Biochemist: A tryptophan on a helix stands out in our target, a bacterial MbtH-like domain-containing protein. The binder is an antibody Fv.

The target is: MASEDLQQDEVLFQVVVNHEEQYSIWPQHKLVPHGWSGVGTSGDKATCLEWIRKVWVDMRPLSVR

The starting design is: VH: QVQLQQPGAELVKPGASVKLSCKASGYTFIKSPMHWVKQRPGRGLEWIGRIDPALDTAKYNEKFKSKATLTVDKPSSTAYMQLSSLTSEDSAVYYCARSVFSRGTTEFYWGQGTTLTVSS VL: QAVVTQESALTTSPGETVTLTCRSSTGAMTESNHLNWVQEKPDHLFTGLIGGTRNRMPGVPARFSGSLIGDKAALTITGAQTEDEAIYFCALRYGLTVVFGGGTKLTVL

The predicted pose of the binder on its target:
Amino acid sequence: MASEDLQQDEVLFQVVVNHEEQYSIWPQHKLVPHGWSGVGTSGDKATCLEWIRKVWVDMRPLSVR
Amino acid sequence: QVQLQQPGAELVKPGASVKLSCKASGYTFIKSPMHWVKQRPGRGLEWIGRIDPALDTAKYNEKFKSKATLTVDKPSSTAYMQLSSLTSEDSAVYYCARSVFSRGTTEFYWGQGTTLTVSS
Amino acid sequence: QAVVTQESALTTSPGETVTLTCRSSTGAMTESNHLNWVQEKPDHLFTGLIGGTRNRMPGVPARFSGSLIGDKAALTITGAQTEDEAIYFCALRYGLTVVFGGGTKLTVL
């Protein structure tokens, strides 16, 4: 229990997307990489991954669909 | 084209509840949260909250937690905001607004607003 | 509670360049802030102008641009037009919440 309390603020992530409609997570407080934008969903890692699981059902790049 | 369709006006009595609707079209409804915003003259814009249709979860401005309840109906692509225990302070224009990813950036689209009048 | 601050009013003339600013009480604005600029015209007509710090939304005239200046976000109108008379809001996301600035009333005379 001890060391986790010293480092674990509730680490928040955001869901990000690129122009090919591919999704990832990114730390809420960090600059989103060039080519990516937030979708407006944030939360802990599990929440963001659940969002991706429910939304990104066709994982192929948009350009090949 | 993205459209958020809201009724133009609602007239209700103090103490009642009202459920405001926002029907979305032109995009995949579950891919973006729906935000709700209150506007009163001289008071600017107040963010009420957002609902994430994919997760069926809402986050609220603490000021509005006991006033507003956000829901969605996924089959009809419609978001709802229920306002309870209405008073004259609730008379305002209420907007829905959503984000969409396009051209490498997030774009916000606004509904036309519903004017709520709470009057005896 | 984060506070987002904008000029309450600015006046310009057609053809002039005007810059509106947006400041956060929580610190300097960076490219990682989730900023949006929104225009309100009469009859509650809201139009998104800038997504992120500098991405002009589709259909928005090229005279509108976004940037960072010092610790603030900025919206610049290069060559203001009479139809640009409006109220301009910035909106910032803090974690899971959104905070609007008070809005800047731009008058074009």

Numbering runs sequentially along each chain; H: and L: mark the heavy and light chains, and unprefixed residues are the target's. What evidence do we have?

Structural biologist: Nothing here has been made or measured, so all structures and outcomes are computed.

Biochemist: What about H:A54P in CDR-H2 with L:L96N in CDR-L3?

Structural biologist: The starting design has no reliable placement, so neither old residue has known partners. The pair is predicted to be neutral. The pose remains uncertain, and we keep the starting design.

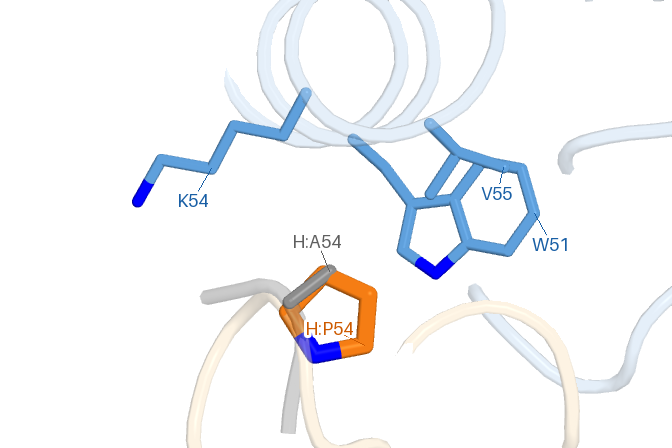
H:A54P near Trp51, Lys54 and Val55, with the old side chain gray, the new one orange and target residues blue. The close-ups each come from a single predicted structure, whose polar contacts are dashed; the text follows the consensus of the predictions, so the two can differ.

Biochemist: And H:S99P, in CDR-H3?

Structural biologist: The serine likewise has no assignable contacts. This variant is predicted to bind far better and becomes the best design so far. A definite pose emerges, with H:Pro99 against Gly40. Proline may steady the loop while fitting the surface that glycine leaves open.

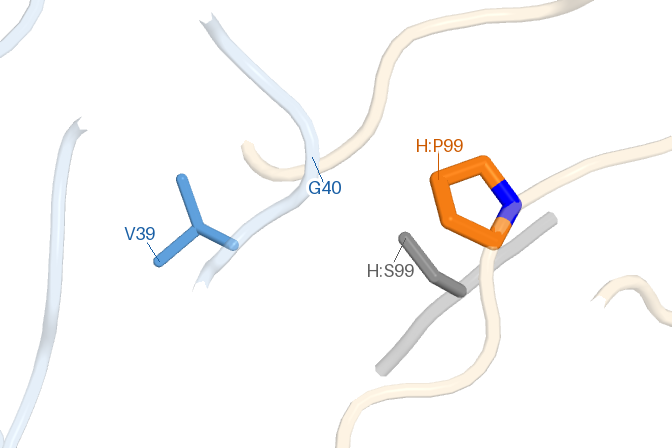
H:S99P with Val39 and Gly40.

Biochemist: From there, what does H:A54E do?

Structural biologist: The alanine rests on Trp51, the helix tryptophan. Glutamate is predicted to be severely damaging. The pose becomes uncertain again, perhaps because a longer, charged group fits poorly against the indole ring.

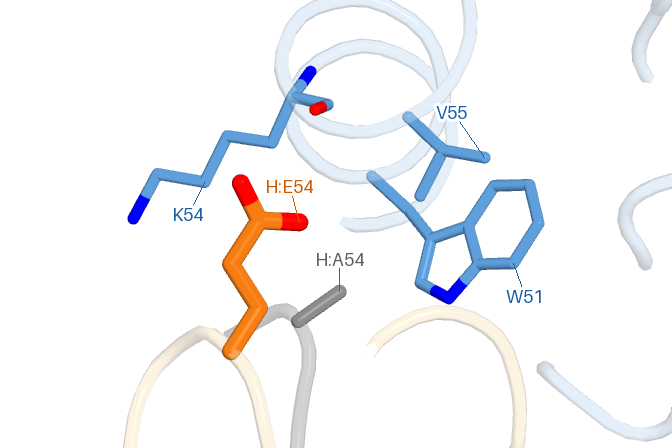
H:A54E laid onto the earlier design's pose, with Trp51, Lys54 and Val55.

Biochemist: How about L:G95P, in CDR-L3?

Structural biologist: The glycine backbone hydrogen-bonds to Gln28. Proline is inferior by the score. It touches Leu12 and Gln28, and H:Ile30 reaches Val55, but the hydrogen bond goes, as do the contacts of L:Ser32 with His29 and L:Leu96 with Ser42. The loop may need glycine's flexibility.

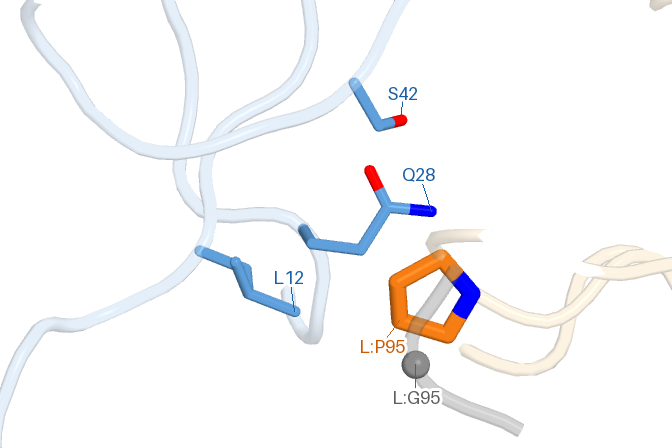
L:G95P with Leu12, Gln28 and Ser42.

Biochemist: What about H:A54P alone, with H:Pro99 present?

Structural biologist: It replaces the alanine lying on Trp51 and is predicted to be tolerated, without a gain, so alanine stays. The compact ring meets Trp51 and Val55, while H:Asp52 trades its hydrogen bond to Trp51 for packing on Thr41. These effects may cancel.

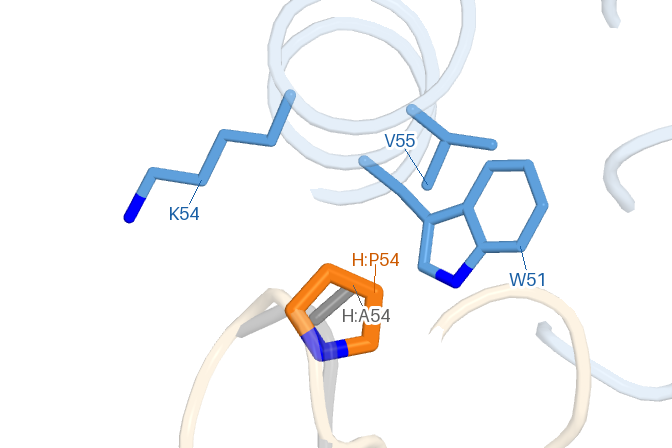
H:A54P with Trp51, Lys54 and Val55.

Biochemist: And H:P33V, in CDR-H1?

Structural biologist: This proline also sits against Gly40. With valine, predicted binding is worse. Gly40 is still covered, but L:Ser32 leaves His29 and L:His34 loses its hydrogen bond to the Gln28 backbone. Proline's shape may help seat both chains.

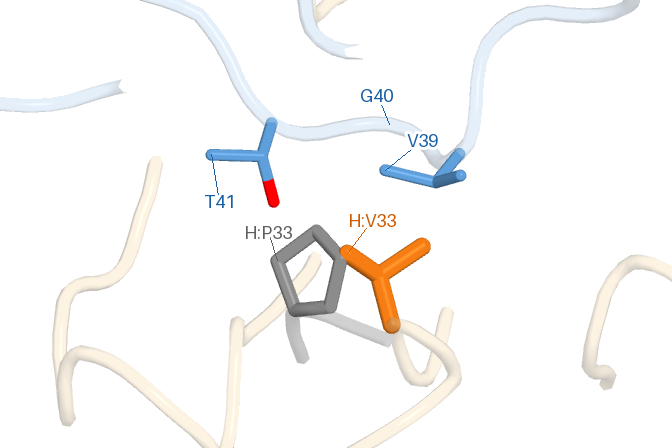
H:P33V with Val39, Gly40 and Thr41.

Biochemist: Suppose we combine H:S102T in CDR-H3 with L:R93Y in CDR-L3?

Structural biologist: The serine's backbone hydrogen-bonds to Ser37, and the arginine lies against Gln28. The combination is predicted to be damaging. The pose moves, leaving threonine just grazing Ser37 and tyrosine grazing Gly40. H:Phe101 reaches Gly40, but the light chain loses its hydrogen bonds to Gln28 and the L:Ser32 contact with His29. Those losses may explain it, though either change could be responsible.

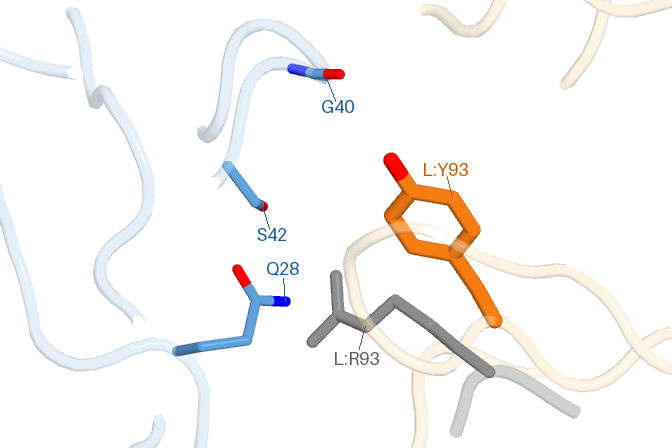
L:R93Y with Gln28, Gly40 and Ser42.

Biochemist: What about H:D52E in CDR-H2 with H:S102G?

Structural biologist: The aspartate hydrogen-bonds to Thr41 and Trp51, and the serine's backbone to Ser37. This pair is superior by the score, and both changes enter the best design so far. The longer glutamate keeps both bonds and also packs against Thr41. H:Gly102 forms a backbone-to-backbone hydrogen bond with Gly38, and H:Ile30 meets Val55. Extra reach and a more pliable loop could both help; neither is isolated.

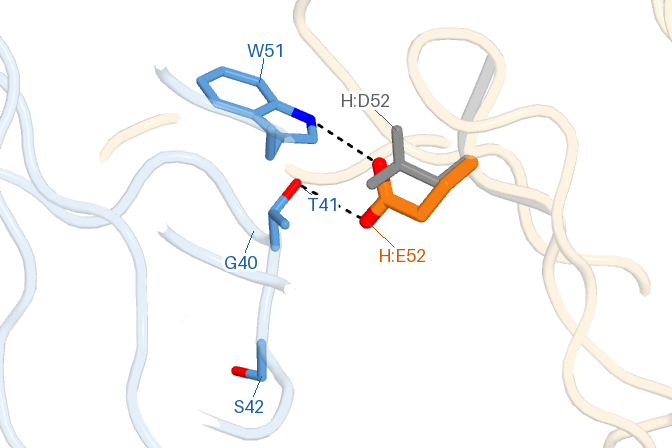
H:D52E with Gly40, Thr41, Ser42 and Trp51.

Biochemist: Next door in CDR-H3, what does H:R103N do?

Structural biologist: The arginine hydrogen-bonds to the Val32 backbone. Asparagine is predicted to be tolerated but no better, so arginine stays. It finds no lasting partner, and L:Leu96 slips off Leu12. Apparently those contacts contribute little here.

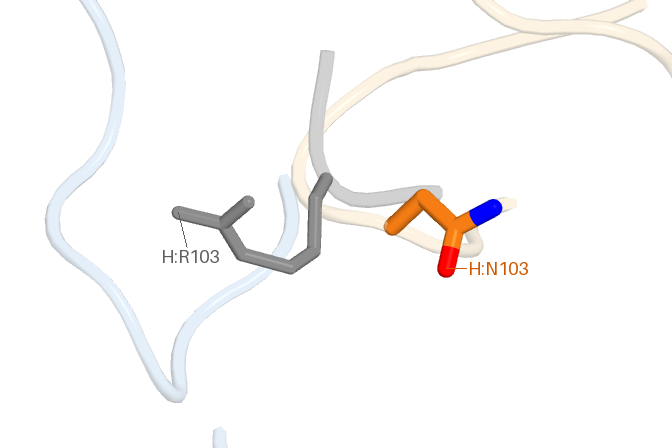
H:R103N, with the old binder laid onto the new pose and no target residue close enough to draw.

Biochemist: And L:L96K?

Structural biologist: The leucine nestles against Leu12 and Ser42. Lysine is predicted to bind worse. It forms a salt bridge with Glu10, and H:Phe101 touches Gly38, but the leucine's packing is gone. An exposed ion pair probably repays little, since water already satisfies both charges.

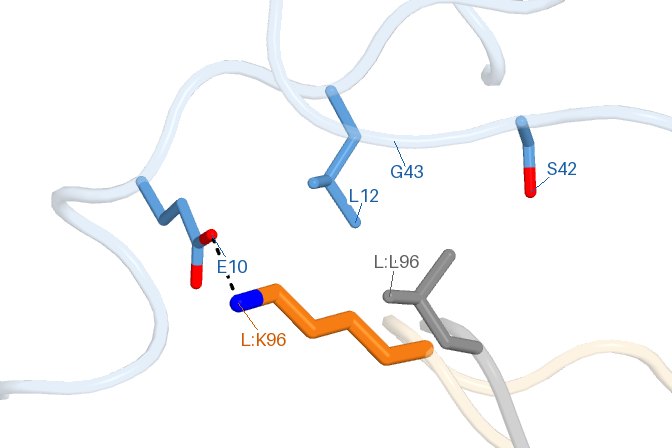
L:L96K with Glu10, Leu12, Ser42 and Gly43.

Biochemist: How does H:L55F in CDR-H2 fare alongside H:R103S?

Structural biologist: The leucine lies on Glu50 and Trp51, and the arginine bonds to the Val32 backbone. By the score, the variant is inferior. Phenylalanine spreads further, to Thr47 and Lys54, but serine has no stable partner and H:Lys31 loses its salt bridge to Glu21. Since asparagine is tolerated at H:103, I suspect the bulky ring, though the pair cannot establish that.

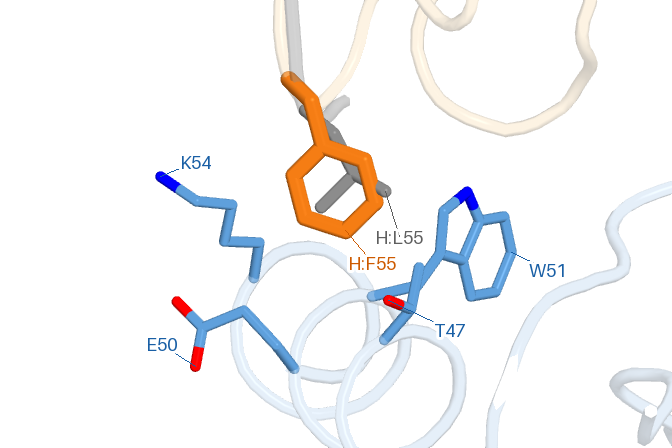
H:L55F with Thr47, Glu50, Trp51 and Lys54.

Biochemist: What about H:P33K?

Structural biologist: It removes a proline covering Gly40, and is predicted to be highly damaging. No dependable pose remains. Taken with valine, this suggests a close fit that suits proline and leaves little room for a long, charged chain.

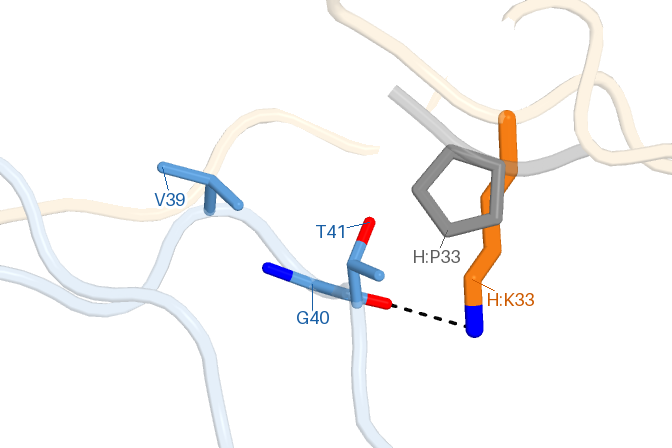
H:P33K with Val39, Gly40 and Thr41.

Biochemist: Nearby in CDR-H1, what does H:K31L do?

Structural biologist: The lysine pairs with Glu21 and leans on Val55. Predicted binding is worse with leucine. It contacts Trp51 and Val55, but the salt bridge disappears and H:Ile30 leaves Val55. Lysine probably suits this spot by supplying both charge and a nonpolar stem.

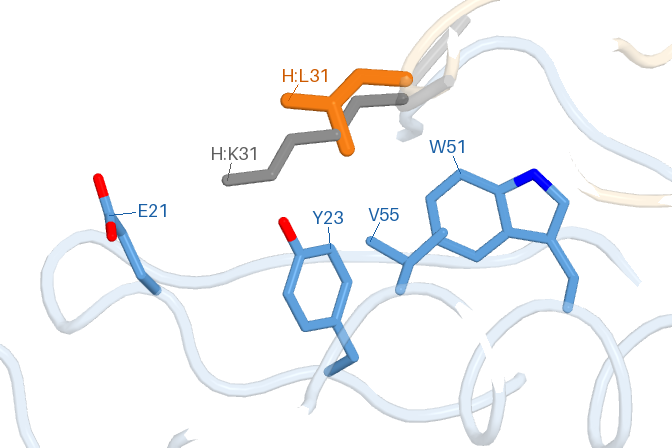
H:K31L with Glu21, Tyr23, Trp51 and Val55.

Biochemist: And H:A54F?

Structural biologist: Again we replace the methyl group touching Trp51. The variant is far inferior by the score, and its placement becomes unreliable. Glutamate and phenylalanine both fare badly while proline is tolerated, which points to size as the limit.

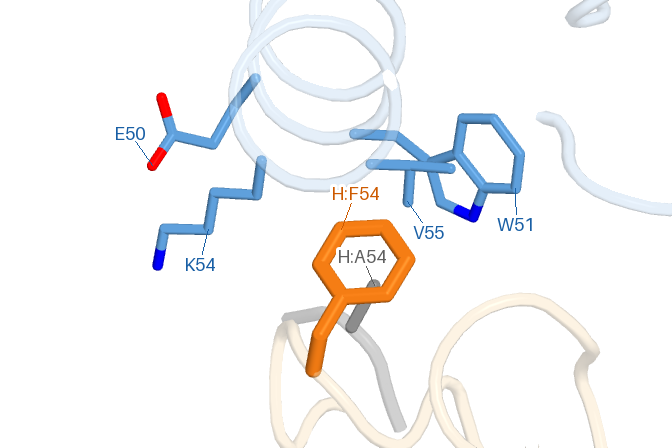
H:A54F with Glu50, Trp51, Lys54 and Val55.

Biochemist: What happens with L:G95S?

Structural biologist: That is the glycine whose backbone bonds to Gln28. Serine is predicted to be damaging. It only brushes Leu12, and the bond is lost. As with proline, adding a side chain may disfavor the backbone shape needed there.

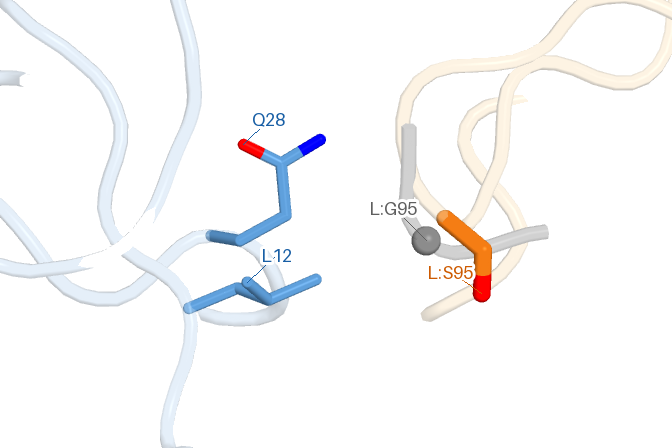
L:G95S with Leu12 and Gln28.

Biochemist: And H:G104Y, in CDR-H3?

Structural biologist: This glycine has no consistent contact with the target. Tyrosine is predicted to be advantageous and joins the best design so far. Its ring lies against Leu31, plausibly burying nonpolar surface that glycine cannot reach.

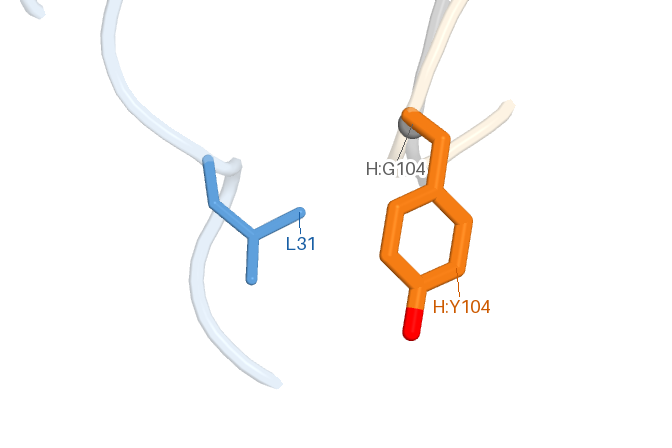
H:G104Y with Leu31.

Biochemist: What about H:E52V with H:R103V?

Structural biologist: The glutamate bonds to Thr41 and Trp51 and packs on Thr41. The arginine now lies along Leu31, Val32 and His34, still bonding to the Val32 backbone. The variant is predicted to bind worse. H:Val52 merely skims Thr41 and Trp51, and H:Val103 skims Leu31, Val32 and Trp36. Valine's short, nonpolar side chain cannot replace those hydrogen bonds, though which loss matters more is unresolved.

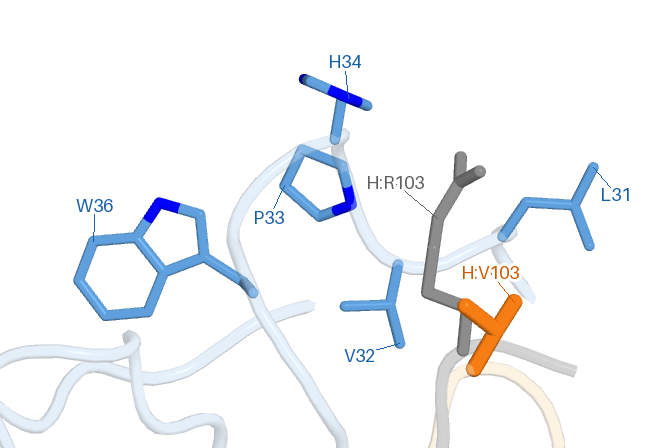
H:R103V with Leu31, Val32, Pro33, His34 and Trp36.

Biochemist: Which design comes out best overall?

Structural biologist: The one carrying H:S99P, H:D52E, H:S102G and H:G104Y. It is predicted to bind far better than the start, with a confidently modelled interface.

Its sequence is: VH: QVQLQQPGAELVKPGASVKLSCKASGYTFIKSPMHWVKQRPGRGLEWIGRIEPALDTAKYNEKFKSKATLTVDKPSSTAYMQLSSLTSEDSAVYYCARPVFGRYTTEFYWGQGTTLTVSS VL: QAVVTQESALTTSPGETVTLTCRSSTGAMTESNHLNWVQEKPDHLFTGLIGGTRNRMPGVPARFSGSLIGDKAALTITGAQTEDEAIYFCALRYGLTVVFGGGTKLTVL

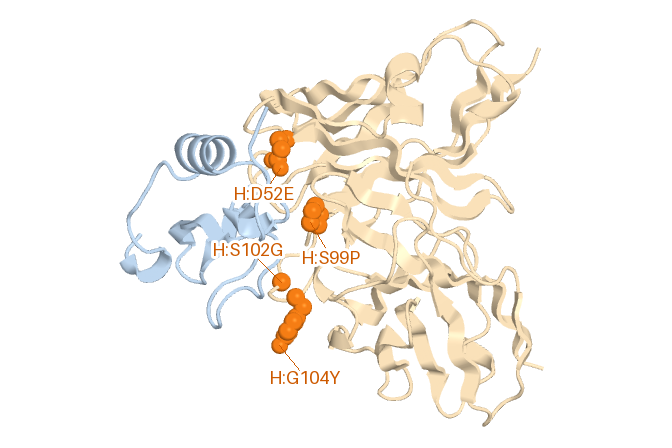
The final complex, with the target pale blue, the binder pale orange and side chains that differ from the start as orange spheres.

Biochemist: So what does this target want from a binder?

Structural biologist: The predictions favor prolines at H:33 and H:99 over Gly40. Around Trp51, they favor a hydrogen-bonding carboxylate at H:52, a small residue at H:54 and probably leucine at H:55. H:Lys31 supplies a positive charge for Glu21 and shares Val55 with H:Ile30.

In CDR-H3, the favored design lays H:Phe101 on Val17 and Val39, brings the H:Gly102 backbone to Gly38 and covers Leu31 with the aromatic H:Tyr104. H:Arg103 reaches Val32, but seems replaceable, at least before the tyrosine is added. On the light chain, L:Gly95 and L:His34 hydrogen-bond to Gln28, while the nonpolar L:Leu96 covers Leu12 and Ser42.

The predictions argue against large side chains at H:54, replacing the proline at H:33 or the glycine at L:95, and swapping leucine for lysine at L:96 or lysine for leucine at H:31.